The target was an SDR family oxidoreductase from Streptomycetaceae, and the starting design was a 92-residue minibinder.

Target sequence: MRRNSTSGTCSATGRPGRIVNIGSVNARAGRTDLVAYSTAKAGLLGLTRSLARELGPYGVCVNTVLPGAIQVEAETAIPAHHRARPEDQINRQCVPRRGRPEDVAALVAFLVGPSASFITGQSVHVDGGWLLH
Starting binder sequence: SDDPEPFVLDDADPDVFARPGKDAPEIFVFLNLGGLSAEDRAAIRRTVLRSLAAFLEALAEFEDDAPNGLRINVFEQDDNRLTLIATIPVPS

A model of the two together, with the target as the first chain:
Amino acid sequence: MRRNSTSGTCSATGRPGRIVNIGSVNARAGRTDLVAYSTAKAGLLGLTRSLARELGPYGVCVNTVLPGAIQVEAETAIPAHHRARPEDQINRQCVPRRGRPEDVAALVAFLVGPSASFITGQSVHVDGGWLLH
Amino acid sequence: SDDPEPFVLDDADPDVFARPGKDAPEIFVFLNLGGLSAEDRAAIRRTVLRSLAAFLEALAEFEDDAPNGLRINVFEQDDNRLTLIATIPVPS
Repeated sequence: MRRNSTSGTCSATGRPGRIVNIGSVNARAGRTDLVAYSTAKAGLLGLTRSLARELGPYGVCVNTVLPGAIQVEAETAIPAHHRARPEDQINRQCVPRRGRPEDVAALVAFLVGPSASFITGQSVHVDGGWLLH
Repeated sequence: SDDPEPFVLDDADPDVFARPGKDAPEIFVFLNLGGLSAEDRAAIRRTVLRSLAAFLEALAEFEDDAPNGLRINVFEQDDNRLTLIATIPVPS
């Protein structure tokens, strides 16, 4: 009676669950005047590892994505003195352009998909090589 | 339970994955649990939400000057639907 089953991701062999947390490179870099924010983002790394261990028996992978300097449409509404200068961001990283939201979304889509079945408890930077570890 | 507006990952505004909150830090959590039984989904959802709440409580105990309301937005994906299932506020 399975004439319209979803792809094998919903079968017993495809019991994948996916949890993706969105953190920040500030989880590892830290920043002045952002103590509580950096602490919260760093805490996600520990939470990710603990949840991965607890939820692994259910076939659930738990990962965190750490975006770097990403250009978003809302930035044009922010006064310039509250924004990092584009040249300063690019000079800190290996990829010679600012990140875009699509760069982050592509990794999230991969991590929630079926092909990421052996990746869990990890924190993955999408930062153009800003932080190398 | 409720019938929230569906939100599919393929149609998501990419800014949602990269945007920090304008006035407050935000954490986004995406659950894709559609391949699990209803019983396992409920148990895992409860475990995740409890763990996130405990994390925020532990953080708040050490921050007298917590930032403008840290929020955790939890979304669950089932097939092509993305549903906001919780927003967990940070004590201010």

All structures and all binding outcomes described here were computed, not measured in a laboratory.

The first mutant, made from the starting design as incumbent, was Asp15Ser/Leu31Val. Taken on its own, this pair appeared to disfavor binding in the prediction, and the incumbent stayed. In the incumbent, binder Asp15 on helix 1 touched target Pro101 and sat near target Glu73, a like charge, while strand residue Leu31 lay against target Ile19. The mutant's pose was too uncertain to read contacts. Valine is smaller than leucine and may have covered Ile19 less well, but the two substitutions were not separated.

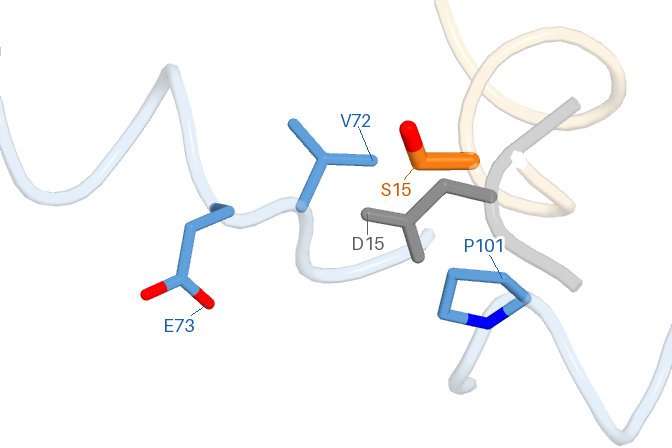
Close-up of Asp15Ser near target Val72, Glu73 and Pro101, with the old side chain gray, the new one orange and the target's residues blue. The close-ups each come from a single predicted structure, whose polar contacts are dashed; the text goes by what most predictions agree on, which may be fewer bonds.

The next mutant was Glu26Gln/Leu70Ala. Versus the incumbent, it was probably the weaker binder by prediction, and it was not carried forward. Glu26, in the loop before the binder's first strand, had made a hydrogen bond to target Lys41 through its backbone, and Leu70 had only brushed target Ala40. Neither contact could be placed reliably afterwards. Losing a negative charge near Lys41 may have contributed, although the original bond did not involve the side chain.

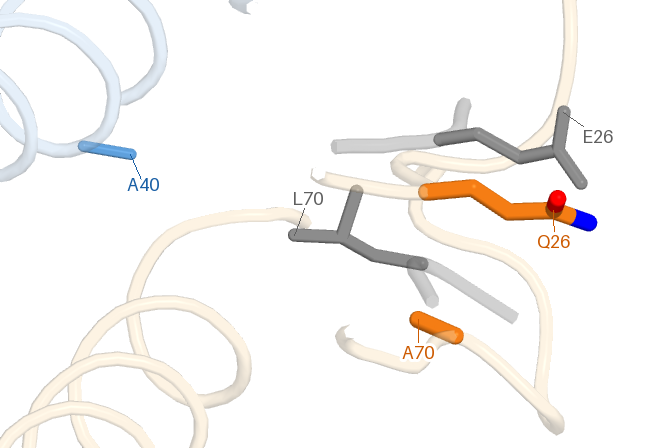
Close-up of Glu26Gln and Leu70Ala, with target Ala40 drawn.

Ile27Val/Leu33Phe altered both ends of the same strand region. Assuming the binder acquired these substitutions, the complex with the target was predicted to be less stable, so the incumbent was kept. Ile27 had lain against target Leu44 and Leu33 against target Val60. No dependable placement emerged for the replacements. One side chain shrank and the other grew, so a poorer fit at either site is plausible.

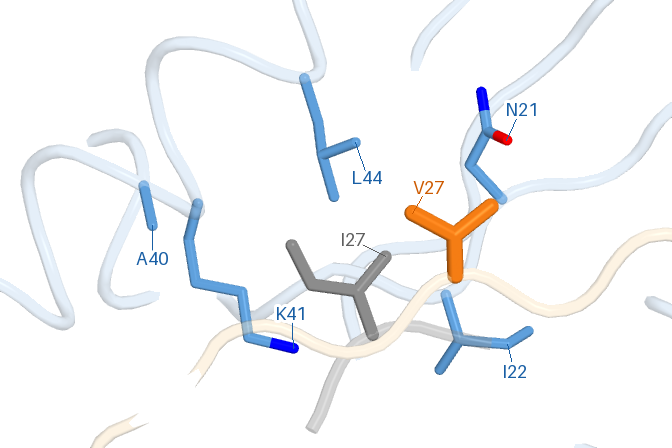
Close-up of Ile27Val, laid onto the earlier design's pose, with target Asn21, Ile22, Ala40, Lys41 and Leu44.

Ala43Glu/Glu63His followed. Next to the incumbent, this mutant was predicted to bind the target better, and it became the new incumbent. Neither original residue had held a steady target contact. Glu43, on helix 2, now lay against target Met1 and Tyr58, and His63, in the loop beyond that helix, against target Val35 and Ala36. The gain may reflect this added contact surface, with the share of each substitution unknown.

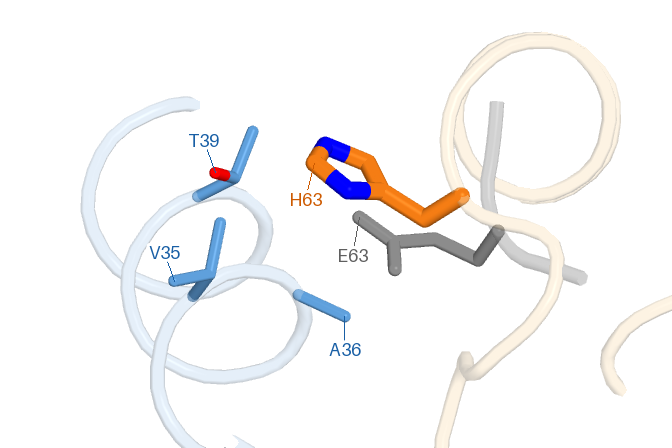
Close-up of Glu63His beside target Val35, Ala36 and Thr39.

The mutant Phe17Tyr/Leu31Glu was built on that design. Taken on its own, the pair appeared to disfavor binding strongly in the prediction, and the incumbent stayed. Phe17, on helix 1, had filled a greasy patch of target Val104, Ala105 and Val108, and Leu31 had covered target Ile19. The model gave no trustworthy pose for the mutant. A charged glutamate would be a poor partner for Ile19, which may explain part of the loss.

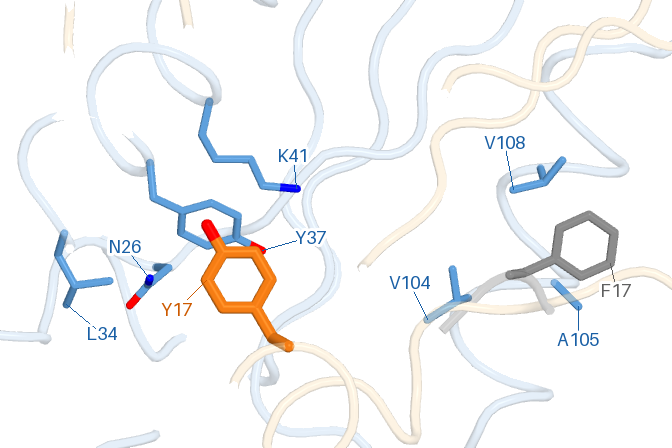
Close-up of Phe17Tyr, laid onto the earlier design's pose, with target Asn26, Leu34, Tyr37, Lys41, Val104, Ala105 and Val108.

Asn32Tyr/Leu33Ala came next. Versus the incumbent, this mutant was probably a much weaker binder by prediction, and it was dropped. Tyr32 kept the strand's backbone pairing with target Arg18 and also lay against that residue. Ala33 lost the light touch Leu33 had made with target Gly17 and Arg18, while binder Thr47 gained contact with target Leu55. These modest changes do not account for so large a drop.

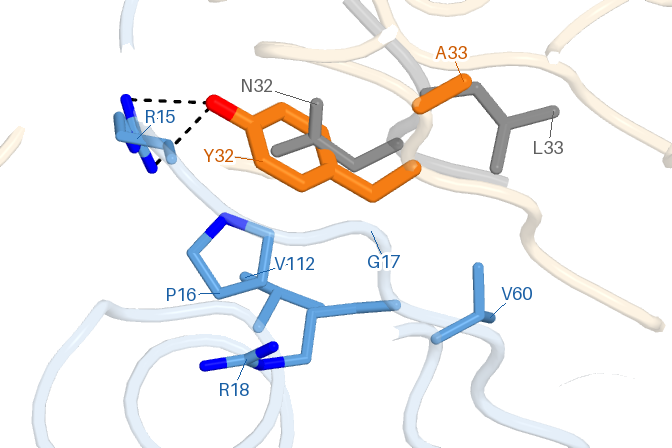
Close-up of Asn32Tyr and Leu33Ala around target Arg15, Pro16, Gly17, Arg18, Val60 and Val112.

Gly35Asp/Asp65Leu changed two loops. Assuming the binder acquired these substitutions, the complex with the target was predicted to be less stable, and the incumbent remained. Asp35 in fact gained contacts: it touched target Gly14, paired backbone to backbone with target Arg15, and bonded to that residue's backbone through its side chain. Binder Asp79 also formed a salt bridge with Arg15. Leu65 brushed target Ala36 just as Asp65 had. Against this, Leu59 lost target Thr39 and His63 lost Ala36, so new polar contacts possibly cost apolar ones elsewhere.

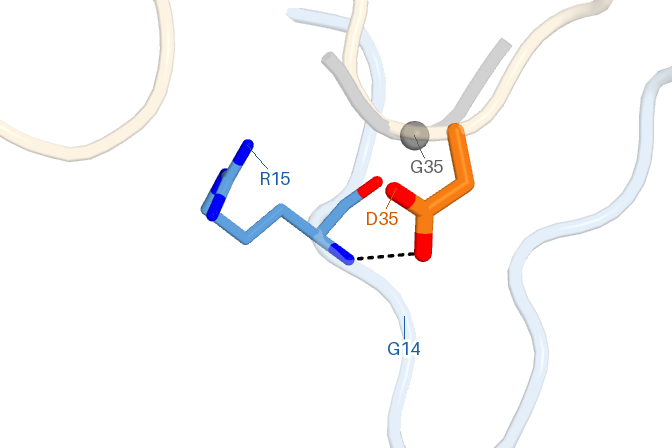
Close-up of Gly35Asp beside target Gly14 and Arg15.

The mutant Glu43Lys/Ser51Pro altered helix 2 twice. Next to the incumbent, it was predicted to bind the target far worse, and it was not adopted. Glu43 had lain against target Met1 and Tyr58, and Ser51 had lightly touched target Leu47 and Leu51. Neither new residue could be placed with confidence. Proline commonly disrupts helices, so it may have disturbed the whole face, though the charge reversal at position 43 was not tested apart from it.

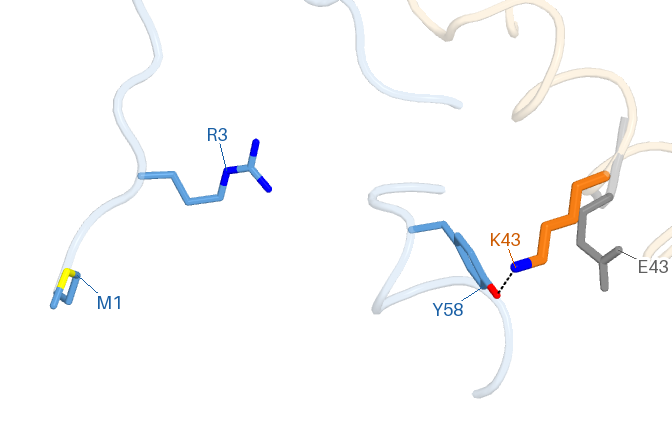
Close-up of Glu43Lys near target Met1, Arg3 and Tyr58.

Phe28Lys/Phe30Ile replaced two aromatic residues on the first strand. Taken on its own, the pair appeared to favor binding in the prediction, and it was carried forward. Both positions kept their backbone pairing, 28 with target Ile22 and 30 with target Val20, and both still lay against Ile22. The pose shifted: Phe7 gained target Ala105 and Val108, and Leu9 gained Val104, while Pro14 lost Pro101 and Glu102 and Phe17 lost Val104. Lysine's long carbon chain may cover Ile22 adequately, so large aromatics were perhaps unnecessary here.

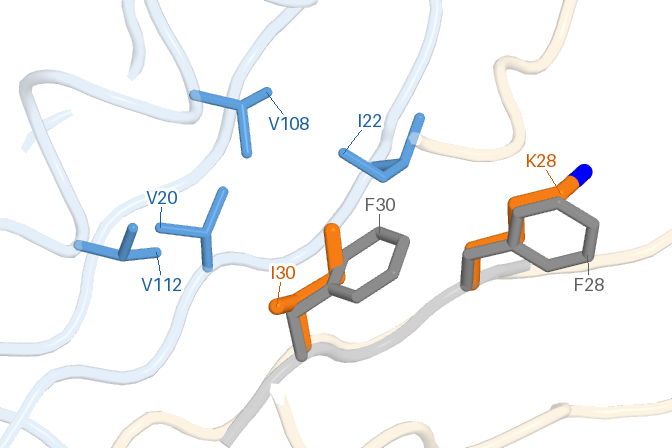
Close-up of Phe30Ile and Phe28Lys beside target Val20, Ile22, Val108 and Val112.

Ala12Val/Asn32Val was made from that design. Versus the incumbent, this mutant was probably the stronger binder by prediction, and it became the incumbent. Ala12 had hydrogen-bonded through its backbone to target Ser24 and Gly68, and Val12 held no steady contact. At position 32 the backbone pairing with target Arg18 persisted, but the asparagine side chain's bond to the backbone of target Val112 gave way to valine lying against Arg18 and Val112. As the pose shifted, Phe17 gained Ile22, Ala105 and Val108, Phe7 lost the latter two, and Leu9 lost Val104. Apolar contact at Val112 may have helped offset the losses at position 12.

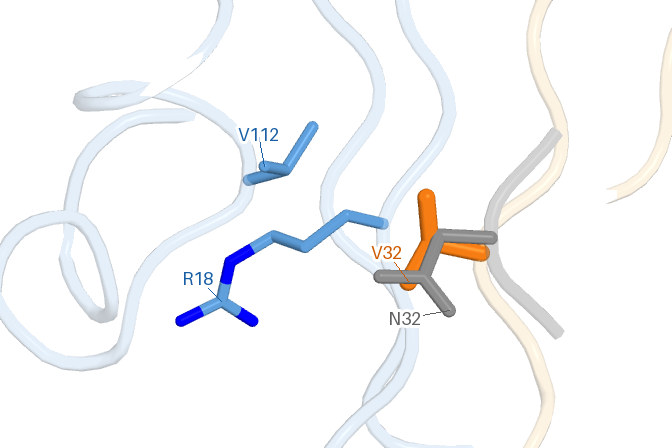
Close-up of Asn32Val with target Arg18 and Val112.

Val32Thr/Thr47Ser revisited the strand and changed helix 2. Assuming the binder acquired these substitutions, the complex with the target was predicted to be far less stable, and the incumbent held. Val32 had contacted target Arg18 and Val112, and Thr47 had contacted target Glu54 and Leu55. The mutant yielded no settled pose. Each substitution removed a methyl group, which may have weakened apolar contact, but the size of the drop remains unexplained.

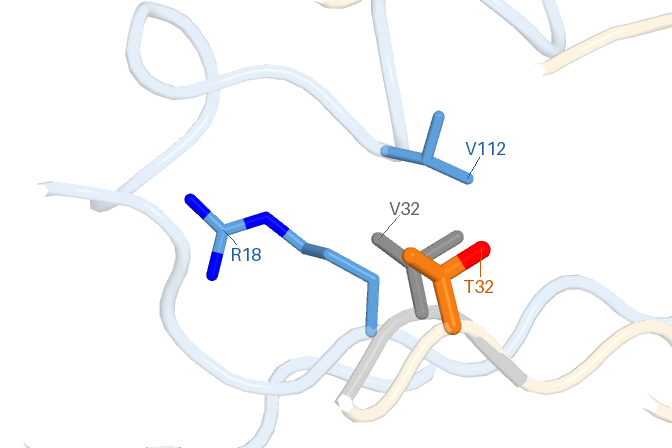
Close-up of Val32Thr with target Arg18 and Val112.

Pro25Ser/Ile27Met was the next mutant. Next to the incumbent, it was predicted to bind the target about equally well, so the incumbent was retained. Pro25 had only grazed target Ser24, and Ser25 held nothing steady. Met27 still covered target Leu44, as Ile27 had. Both are sizeable apolar side chains, which probably explains the tolerance there.

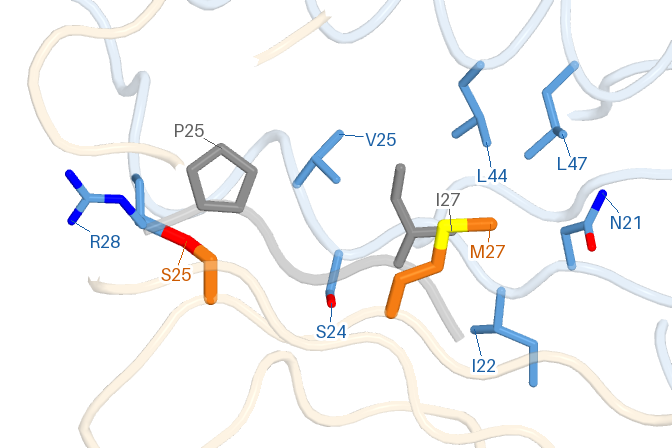
Close-up of Ile27Met and Pro25Ser around target Asn21, Ile22, Ser24, Val25, Arg28, Leu44 and Leu47.

Phe17Lys/Pro20Leu changed helix 1 and the loop after it. Taken on its own, the pair appeared to be roughly binding-neutral in the prediction, and the incumbent stayed. Phe17 had lain against target Ile22, Val104, Ala105 and Val108; Lys17 only grazed Pro101 and Glu102. Pro20 exchanged contact with target Asn26 for light touches on Ile22 and Val104. The pose shifted, with Pro25 reaching target Tyr37 and Ile30 reaching Ile22 as Ala18 lost Pro101. These gains may have compensated for the missing aromatic ring.

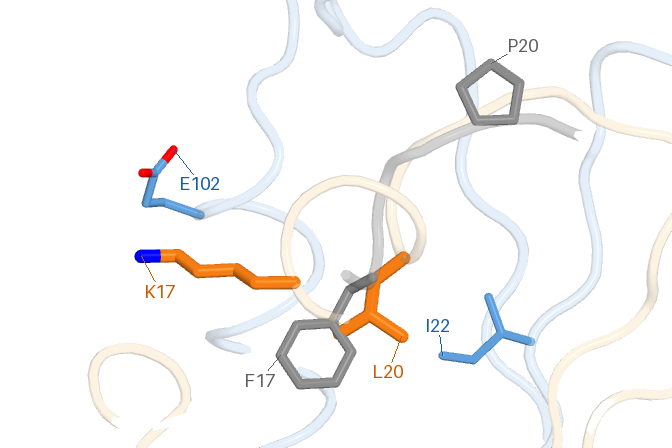
Close-up of Phe17Lys and Pro20Leu, with the old binder laid onto the new pose and target Ile22 and Glu102 drawn.

Glu5Gln/Gly21Ser altered two loop sites. Versus the incumbent, this mutant was probably about as good a binder by prediction, and it was not carried forward. Position 5 held no steady contact before or after, and Ser21 lost only a faint touch on target Asn26. Pro6 gained target Pro114. Little was at stake at either site, consistent with the result.

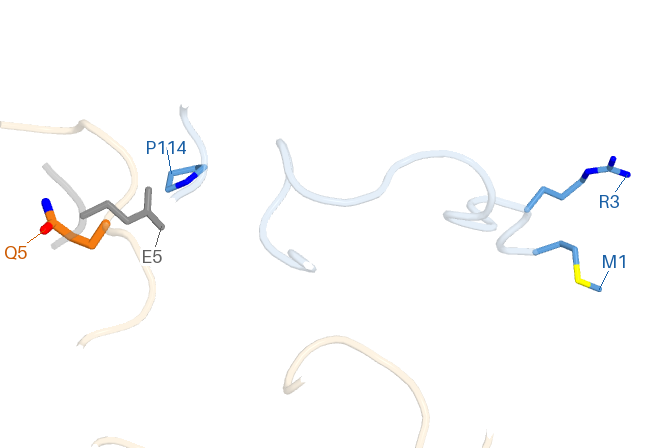
Close-up of Glu5Gln near target Met1, Arg3 and Pro114.

In Phe7Trp/Asp15Thr, one aromatic residue replaced another and an acid was removed. Assuming the binder acquired these substitutions, the complex with the target was predicted to be about as stable as before, and the incumbent stayed. Trp7 exchanged a faint touch on target Arg15 for contact with Val112 and Gly113, while Thr15 rested more firmly than Asp15 on Pro101. The added contacts brought no clear predicted gain, for reasons the model does not show.

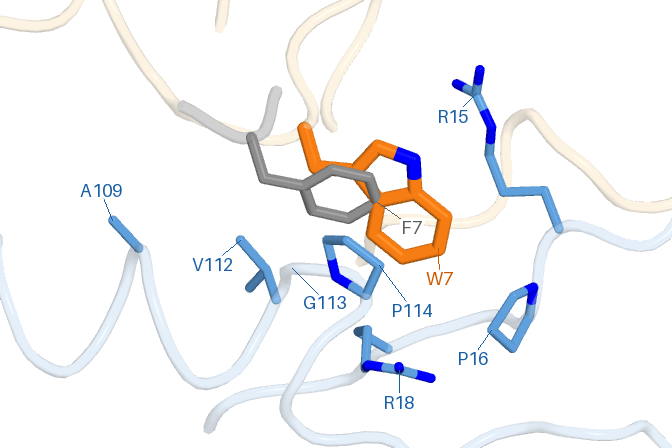
Close-up of Phe7Trp around target Arg15, Pro16, Arg18, Ala109, Val112, Gly113 and Pro114.

Leu59Phe/Pro67Ala was tried next. Next to the incumbent, it was predicted to bind the target about equally well, leaving the incumbent in place. Phe59, on helix 2, kept Leu59's contacts with target Thr39 and Ala40, whereas Ala67 lost the contact Pro67 had made with target Ala36. A bulky apolar side chain seemingly sufficed at position 59.

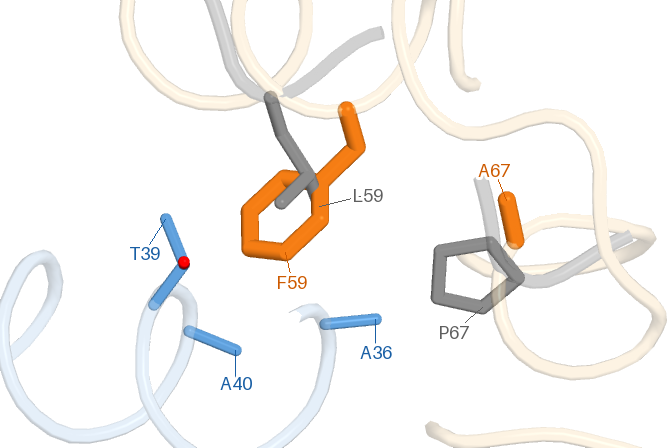
Close-up of Leu59Phe and Pro67Ala, with the old binder laid onto the new pose and target Ala36, Thr39 and Ala40 drawn.

Asp23Tyr/Ser51Val changed a loop and helix 2. Taken on its own, the pair appeared to be roughly binding-neutral in the prediction, and the incumbent was unchanged. Tyr23 lost faint touches on target Asn26 and Ala29, while Val51 lay more fully than serine against target Leu47 and Leu51. The pose shifted, and Glu26 gained a backbone hydrogen bond to target Ser24. Small gains and losses may have cancelled.

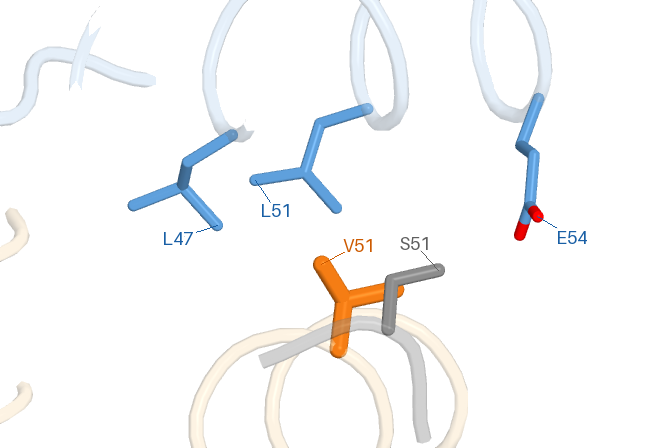
Close-up of Ser51Val with target Leu47, Leu51 and Glu54.

The best design overall was therefore the Ala12Val/Asn32Val mutant, which also carried Ala43Glu, Glu63His, Phe28Lys and Phe30Ile. It was predicted to bind far better than the starting design.

Final binder sequence: SDDPEPFVLDDVDPDVFARPGKDAPEIKVILVLGGLSAEDRAEIRRTVLRSLAAFLEALAEFHDDAPNGLRINVFEQDDNRLTLIATIPVPS

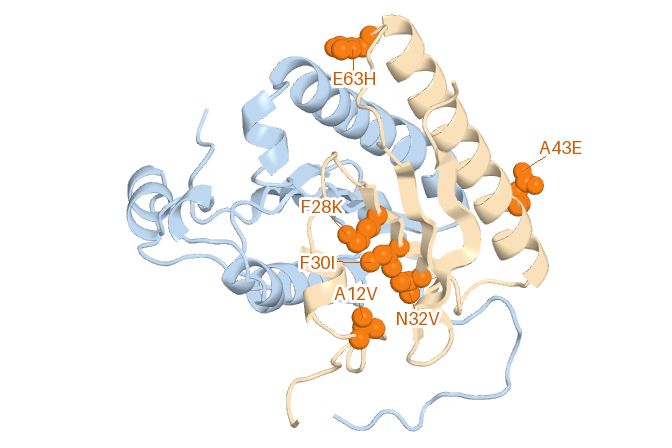
The whole final complex, with the target pale blue, the binder pale orange and the side chains that differ from the start shown as orange spheres.

For this target, the predictions favored a binder strand whose backbone pairs with target Arg18, Val20 and Ile22. Positions 28 and 30 did not need aromatic side chains, since lysine and isoleucine together did better. Position 32 seemed to want valine beside Val112; tyrosine and threonine each appeared in much weaker pairs. Leucine was the safest choice at 31, against Ile19, and at 33, though every alternative there was tested alongside another change. Position 27 accepted isoleucine or methionine over Leu44.

Helix 2 supplied the second surface. Ile44 faced Leu55 and Tyr58, Phe55 faced Gly43 and Leu47, and a large apolar residue, leucine or phenylalanine, suited position 59 against Thr39 and Ala40. Glutamate at 43 and histidine at 63 were favored as a pair. On helix 1, Phe17 filled an apolar patch, yet lysine was tolerated when the pose shifted, so that site was not strict. Loop positions 5, 21 and 25 also appeared forgiving.

The predictions advise against proline within helix 2, a charge facing Ile19, and, more tentatively, replacing Gly35 or trimming Thr47. Because substitutions were always made in pairs, these cautions about single positions remain provisional.